# Reshaping a minibinder against a bacterial nucleotidyl transferase domain

The target, a bacterial polymerase nucleotidyl transferase domain-containing protein: MTSALALSPKEKLTVATLLKEFVPDKEVWVFGSRAKGTAKPYSDLDLAIIGEEPLPLLVRVGLEEAFSSSLLPWKVDVLDWATTDAVFRDLIQKDHIVIQTPLENIR

The starting 68-residue minibinder: SKELREALFKSAKSEVKVYKEQFPGDTEIVLSYYDKMLSAKEKGKLTYAVFKKLRREFIRAIRKKLAQ

The predicted pose of the binder on its target:
Amino acid sequence: MTSALALSPKEKLTVATLLKEFVPDKEVWVFGSRAKGTAKPYSDLDLAIIGEEPLPLLVRVGLEEAFSSSLLPWKVDVLDWATTDAVFRDLIQKDHIVIQTPLENIR
Amino acid sequence: SKELREALFKSAKSEVKVYKEQFPGDTEIVLSYYDKMLSAKEKGKLTYAVFKKLRREFIRAIRKKLAQ
Repeated sequence: MTSALALSPKEKLTVATLLKEFVPDKEVWVFGSRAKGTAKPYSDLDLAIIGEEPLPLLVRVGLEEAFSSSLLPWKVDVLDWATTDAVFRDLIQKDHIVIQTPLENIR
Repeated sequence: SKELREALFKSAKSEVKVYKEQFPGDTEIVLSYYDKMLSAKEKGKLTYAVFKKLRREFIRAIRKKLAQ
């Protein structure tokens, strides 16, 4: 497989733009089939927002709505790491790809 | 698997606790979400696909209420 994520450059830019808008201060991981290299063309994009503090509900709803209203041809599901059970966290950690790190403007 | 089913339910339960604290006025929507997750778990039908579907329904319901 030449691309683990199976995302076009335009699709990557759309995802990156929305994540920067809603959660610019968060590390974000892709997990699931796109991280494992088993994705089909229309597989979901599974995202985990990494953090110790739960996301405000309005941020979570806004981000999910923005993905839903986008031109992306598949569903984007957002998981809040802060509320994710340890067993599920272990599964995600084994096969993930980092797609956003916190902003460099803190340097 | 049974381990994943339990982990998914525990995650939803934690999410419900947080959302009740952040949005105390959305009790009906939050409890409906919890009840659907619990029912799916007890029937052995709480897969990751079902988990995602129920979460999408939950988020859509919240968005709809906030738009009122």

The binder's first helix lay along the target's Thr83 to Phe88 stretch and reached Leu57 and Arg60. Its third helix crossed the acidic Asp44, Asp46 and Asp77, then the helix bearing Val61, Glu64 and Glu65.

Every structure and outcome here was computed, with no binding measurements behind them. Swapped residues always belong to the binder, and the residues they touch to the target.

## Round 1: Tryptophan in place of Tyr48

Tyr48 rested against Phe31 and Phe88 and hydrogen-bonded to Asp46. Per the model, tryptophan probably did not alter affinity. It kept the same partners, as suits another aromatic hydrogen-bond donor. The starting design remained the running best.

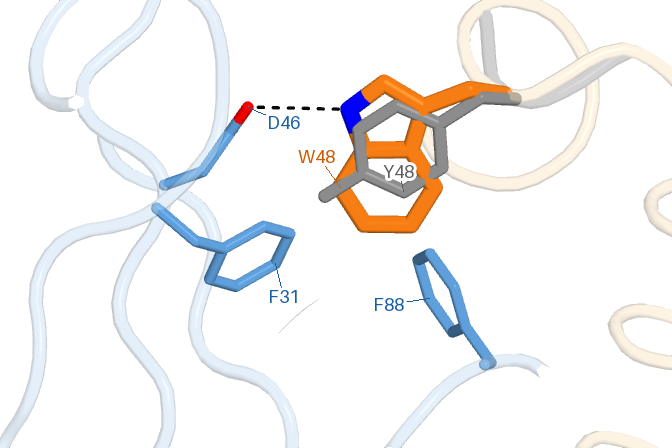
Tryptophan in place of Tyr48 near Phe31, Asp46 and Phe88, with the old side chain gray, the new one orange and target residues blue. The close-ups each come from a single predicted structure, whose polar contacts are dashed; the text goes by what most predictions agree on, which may be fewer bonds.

## Round 2: Lysine in place of Glu3, threonine in place of Ser11, glutamine in place of Ile59

Glu3 grazed Val87, Ser11 hydrogen-bonded to the Asp85 backbone, and Ile59 lay against Arg60, Val61 and Glu64. The predicted consequence was strengthened binding, and this became the running best.

Lys3 stayed peripheral, Thr11 kept the backbone bond while adding contact with Thr84, and Gln59 touched only Glu64. Threonine's extra methyl may have improved the fit, and glutamine may suit a charged neighbor better than isoleucine, but no swap can be credited alone.

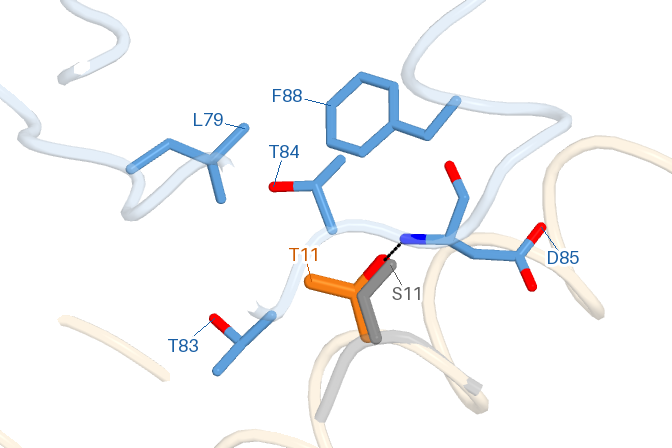
Threonine in place of Ser11, with the target's Thr83, Thr84 and Asp85.

## Round 3: Alanine in place of Lys10, tryptophan in place of Phe23, lysine in place of Arg63

Lys10 touched Asp85, Phe23 touched Leu57, and Arg63 met Val61 and formed a salt bridge with Glu65. The computed outcome left the complex unchanged, and the swaps were dropped. Ala10 and Trp23 kept their partners, while Lys63 lost Val61 but retained the bridge, so the main contacts survived.

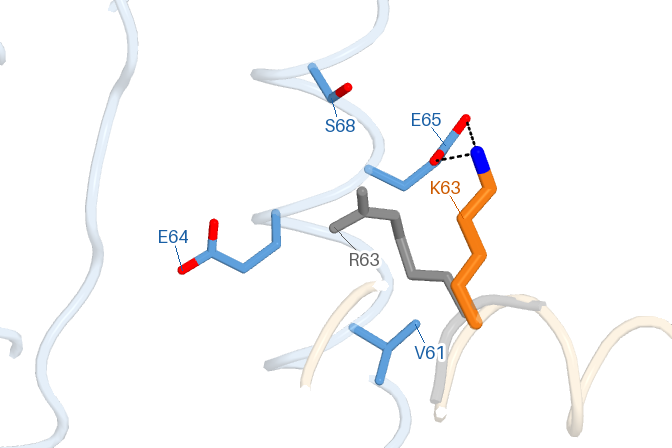
Lysine in place of Arg63, with the target's Val61 and Glu65.

## Round 4: Tryptophan in place of Tyr48

In the round 2 design, Tyr48 still met Phe31, Asp46 and Phe88. The model said tryptophan left the interface intact. It again reproduced tyrosine's contacts, apparently gaining nothing from its larger ring, and was not kept.

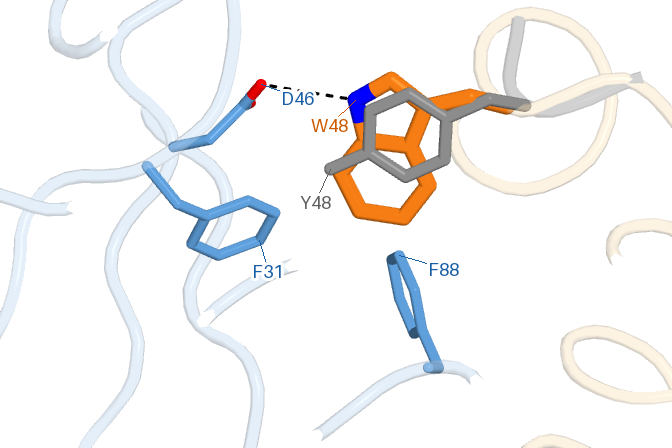
Tryptophan in place of Tyr48, beside the target's Phe31, Asp46 and Phe88.

## Round 5: Glutamine in place of Tyr48

This swap removed the ring lying against Phe31 and Phe88 and the hydroxyl available to Asp46. Next to the running best, the variant was predicted to bind equally well, and tyrosine stayed. Gln48 made no lasting contact, but the binder's Phe51 settled against Leu79 and Phe88, perhaps compensating.

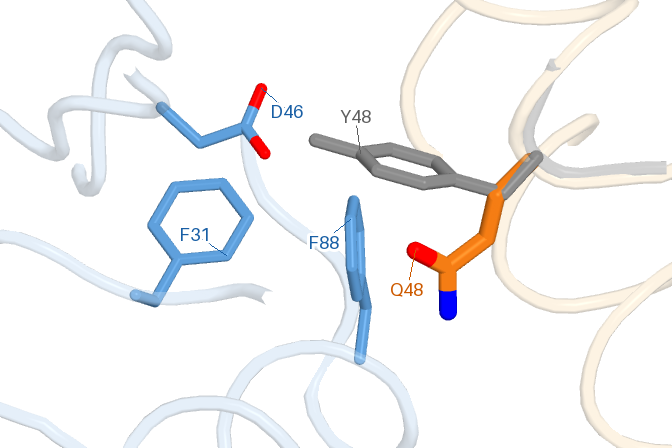
Glutamine in place of Tyr48, with the target's Phe31, Asp46 and Phe88.

## Round 6: Leucine in place of Arg56

Arg56 formed salt bridges with Asp44 and Asp77 and lay alongside Lys75. Per the model, leucine probably lowered affinity, and it was rejected. Leu56 found no stable partner. The binder's Arg55 picked up a bridge to Asp77, but this apparently could not replace a long, positive side chain serving both aspartates.

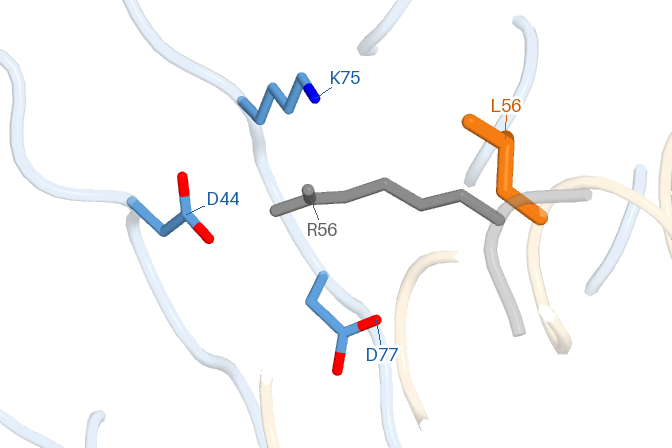
Leucine in place of Arg56, with the target's Asp44, Lys75 and Asp77.

## Round 7: Leucine in place of Phe23

Phe23, in a loop, leaned on Leu57. The modelled consequence was preserved binding, so the running best stood. Leucine reached Leu57 too, suggesting that this hydrophobic contact did not need a ring.

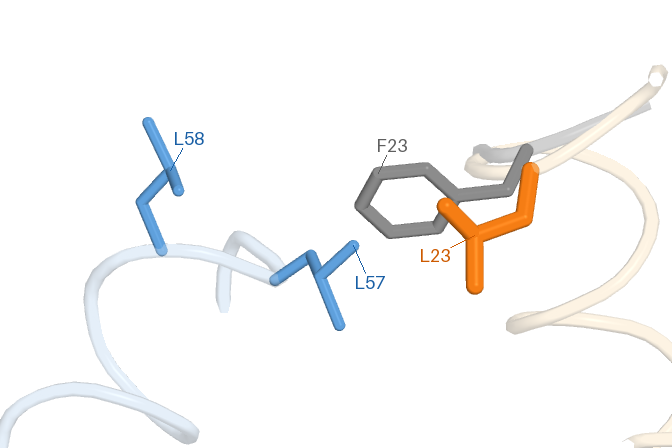
Leucine in place of Phe23, near the target's Leu57 and Leu58.

## Round 8: Serine in place of Leu4, aspartate in place of Tyr48, tyrosine in place of Lys52

Leu4 brushed Leu91, Tyr48 met Phe31, Asp46 and Phe88, and Lys52 bridged Asp44 and Asp46. The predicted outcome was a greatly destabilized complex, and the swaps were discarded.

The model could not place this binder reliably. Adding a negative charge near Asp46 while removing a positive one is a plausible cause, though the swaps were not tested separately.

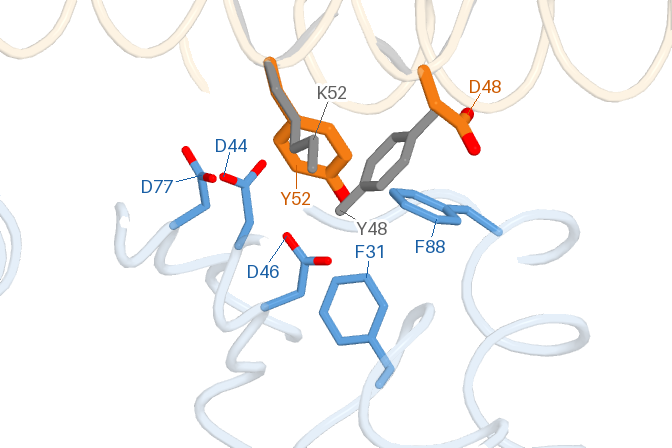
Tyrosine in place of Lys52 and aspartate in place of Tyr48, overlaid on the earlier design's pose near the target's Asp44, Asp46 and Asp77.

## Round 9: Tyrosine in place of Arg63

Arg63 touched Val61 and paired with Glu65. The model said tyrosine left the interface intact, and it was not adopted. The ring covered both residues, while the binder's own Arg60 took over the salt bridge to Glu65, possibly offsetting the lost charge.

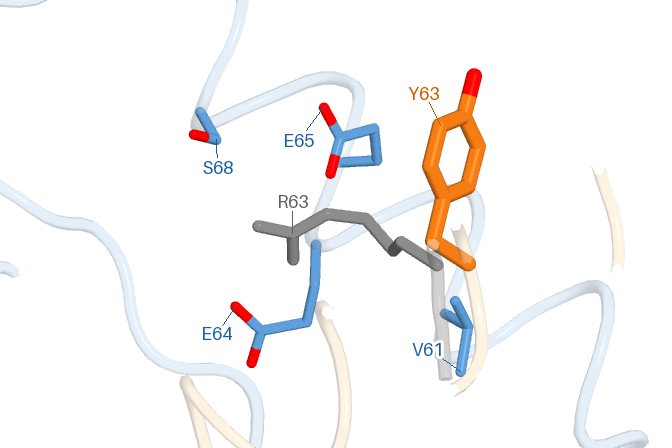
Tyrosine in place of Arg63, with the target's Val61 and Glu65.

## Round 10: Tryptophan in place of Phe51

Phe51 only skimmed Phe88. Next to the running best, the tryptophan variant was expected to bind equally well, so phenylalanine stayed. Trp51 made fuller contact with Phe88, but the binder's Tyr48 lost Phe31 and its Ile62 lost Val61, which may have cancelled any gain.

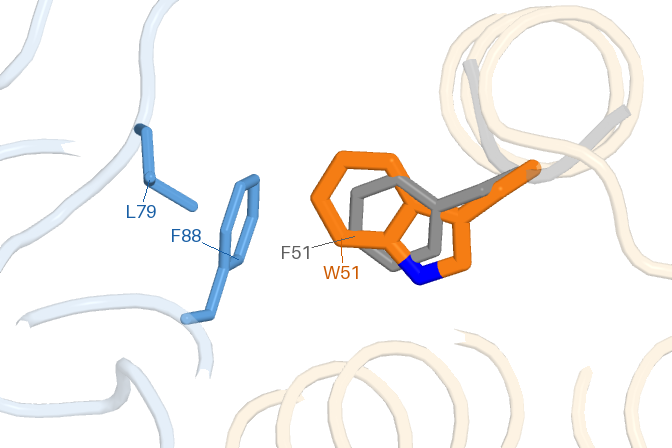
Tryptophan in place of Phe51, with the target's Leu79 and Phe88.

## Round 11: Asparagine in place of Tyr19

Tyr19 lay against Leu57, having lost its original hydrogen bond to the target's Arg60 in round 2. Per the model, asparagine probably boosted affinity, and it joined the running best.

Asn19 hydrogen-bonded to that arginine, as did the binder's Gln22, while the binder's Leu66 now touched Leu57 and Val61. The small amide seems to have given the arginine a well-placed acceptor without leaving Leu57 uncovered.

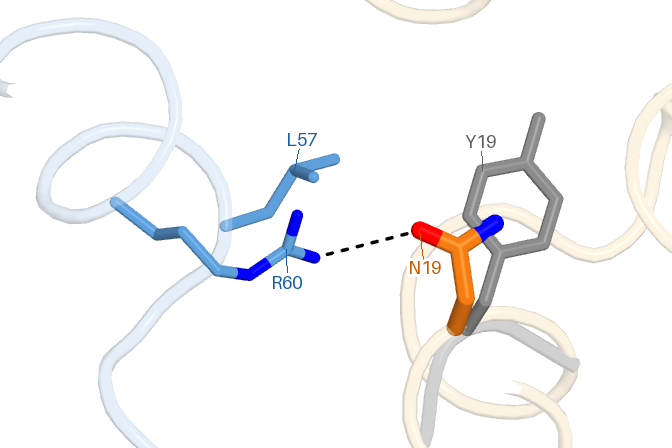
Asparagine in place of Tyr19, with the target's Leu57 and Arg60.

## Round 12: Tryptophan in place of Tyr48

With Asn19 present, Tyr48 still contacted Phe31, Asp46 and Phe88. The computed consequence of tryptophan was preserved binding. Its contacts matched tyrosine's, suggesting that either ring served, and tyrosine stayed.

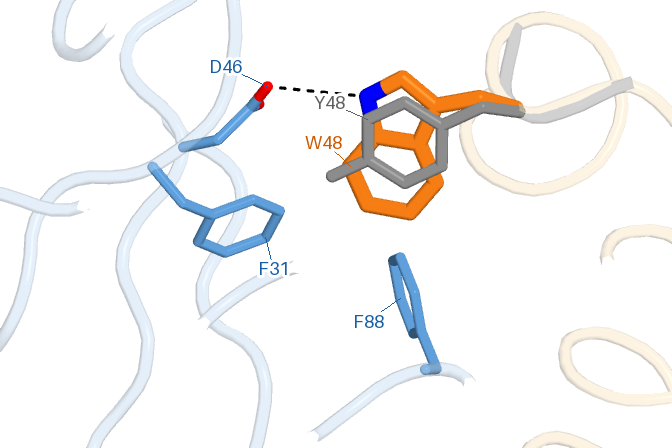
Tryptophan in place of Tyr48, among the target's Phe31, Asp46 and Phe88.

## Round 13: Tyrosine in place of Thr11

Thr11 nestled against Thr84 and hydrogen-bonded to the Asp85 backbone. The modelled outcome was a strongly destabilized complex, and threonine was retained.

Tyr11 reached Leu79, Thr83, Thr84, Phe88 and the Asp80 backbone, but lost the Asp85 bond. The binder's Ala7 also left Asp85, and its Ser14 and Val18 left Thr83. The bulky ring probably pushed the helix out of its close fit.

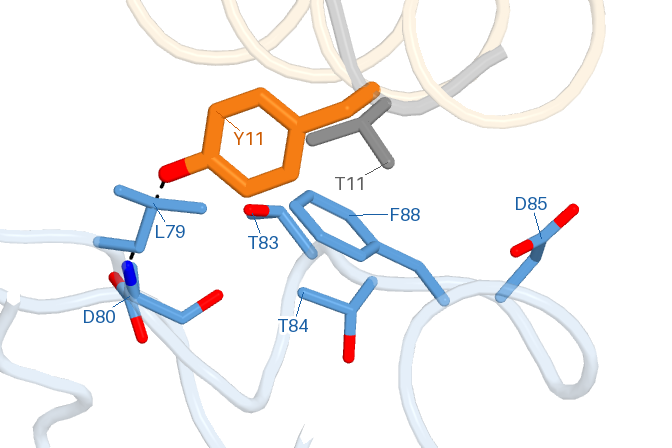
Tyrosine in place of Thr11, with the target's Asp80, Thr83, Thr84, Asp85 and Phe88.

## Round 14: Serine in place of Lys3, leucine in place of Phe23, phenylalanine in place of Tyr48

Lys3 grazed Val87, Phe23 touched Leu57, and Tyr48 lay against Phe31 and Phe88 while bonding to Asp46. The model said these swaps severely weakened the interface, and they were dropped.

No trustworthy pose emerged. Leu23 alone had been tolerated earlier, as had losing the Asp46 bond with Gln48, so the contacts do not explain this result.

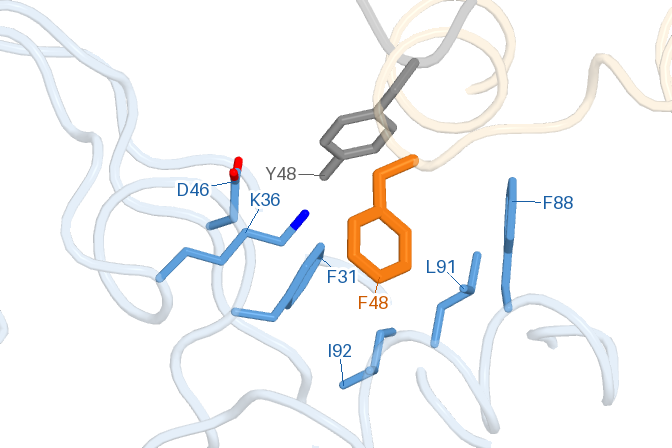
Phenylalanine in place of Tyr48, with the target's Phe31, Asp46 and Phe88.

## Round 15: Arginine in place of Glu15, alanine in place of Val18, methionine in place of Leu66

Glu15 brushed Leu79 and Thr83, Val18 sat against Pro54 and Thr83, and Leu66 covered Leu57 and Val61. Next to the running best, the variant was predicted to bind far worse, and it was rejected.

Its placement was too uncertain to read contacts. Arg15 may have repelled the target's Arg60, and Ala18 may have left a gap, but neither was isolated.

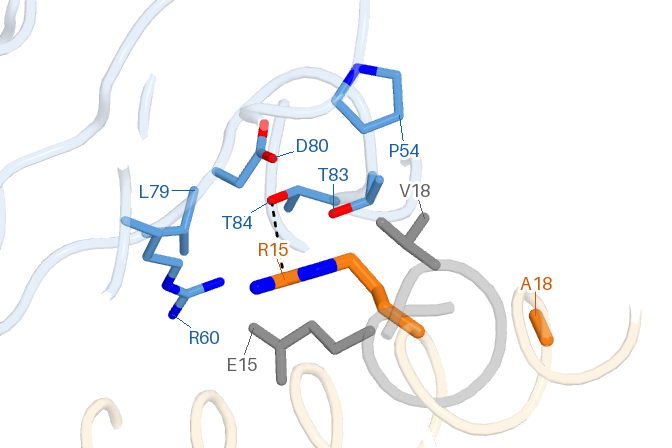
Arginine in place of Glu15 and alanine in place of Val18, near the target's Pro54, Arg60 and Thr83.

## Round 16: Arginine in place of Lys10, tryptophan in place of Tyr48, alanine in place of Arg55

Lys10 touched Asp85, Tyr48 met Phe31, Asp46 and Phe88, and Arg55 hydrogen-bonded to the Val78 backbone. Per the model, the swaps probably did not alter affinity, and none was kept. Arg10 gained a bridge to Asp85, Trp48 matched tyrosine, and Ala55 lost contact, suggesting that the Val78 bond was dispensable in this combination.

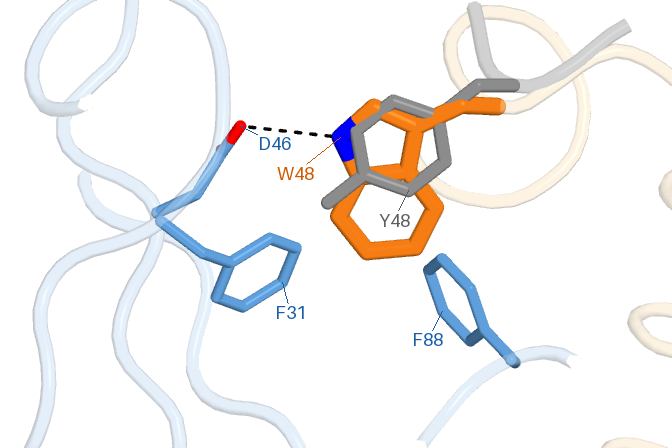
Tryptophan in place of Tyr48, facing the target's Phe31, Asp46 and Phe88.

## Round 17: Alanine in place of Ser14

Ser14 rested against Thr83. The predicted consequence of alanine was preserved binding, and serine stayed. Alanine kept the contact, so the hydroxyl probably contributed little.

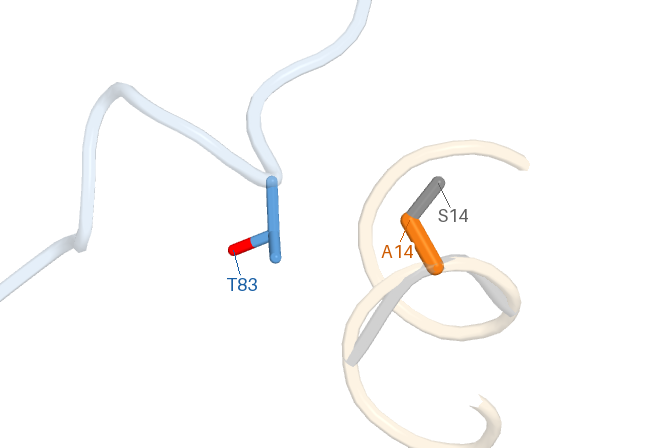
Alanine in place of Ser14, beside the target's Thr83.

## Round 18: Arginine in place of Lys10

Lys10 lay against Asp85. The computed outcome left the complex unchanged, and lysine stayed. Arginine added a salt bridge to Asp85, but such pairs often contribute little when water competes for them, which may have applied here.

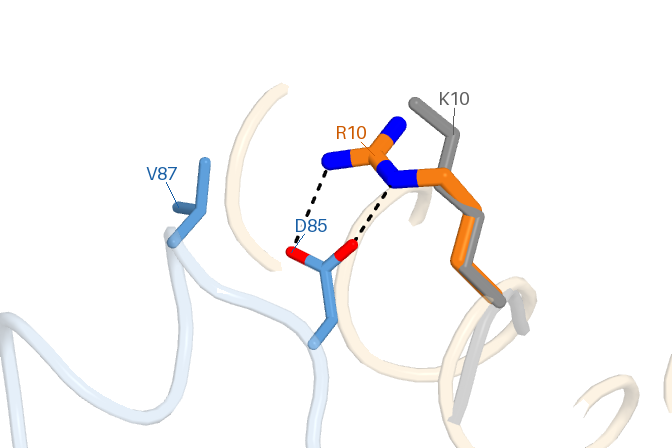
Arginine in place of Lys10, with the target's Asp85 and Val87.

## What this target wants

The overall best was the round 11 design, carrying Lys3, Thr11, Asn19 and Gln59. It was predicted to bind better than the start, with a confidently modelled interface.

Its sequence: SKKLREALFKTAKSEVKVNKEQFPGDTEIVLSYYDKMLSAKEKGKLTYAVFKKLRREFQRAIRKKLAQ

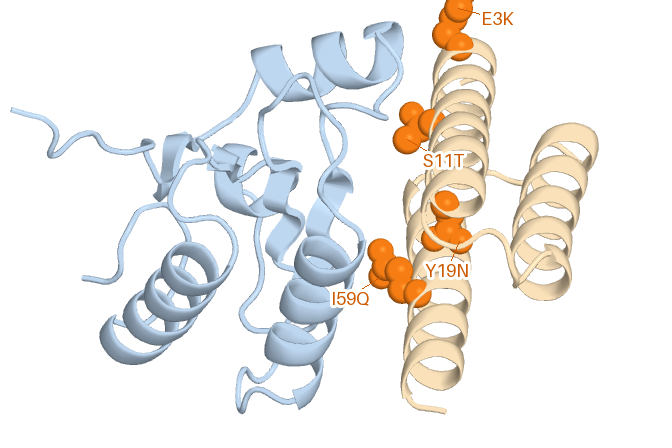
The final complex, with the target pale blue, the binder pale orange and side chains that differ from the start as orange spheres.

On the binder's first helix, the predictions favor a small polar residue at position 11 against the target's Thr84 and Asp85, and a compact hydrogen-bond acceptor at 19 for the target's Arg60. On the third helix, they favor positive charge at 56, and probably 52, facing the target's aspartates. The final model also had Gln59 hydrogen-bonding to the target's Glu64, and hydrophobic binder residues at 23 and 66 covering the target's Leu57.

Binder positions 10, 14, 51 and 63 accepted the alternatives tried, and position 48 accepted tryptophan or glutamine as single swaps. The predictions argue against a bulky ring at 11 or leucine at 56 and, more tentatively, against placing like charges beside the target's Asp46 or Arg60.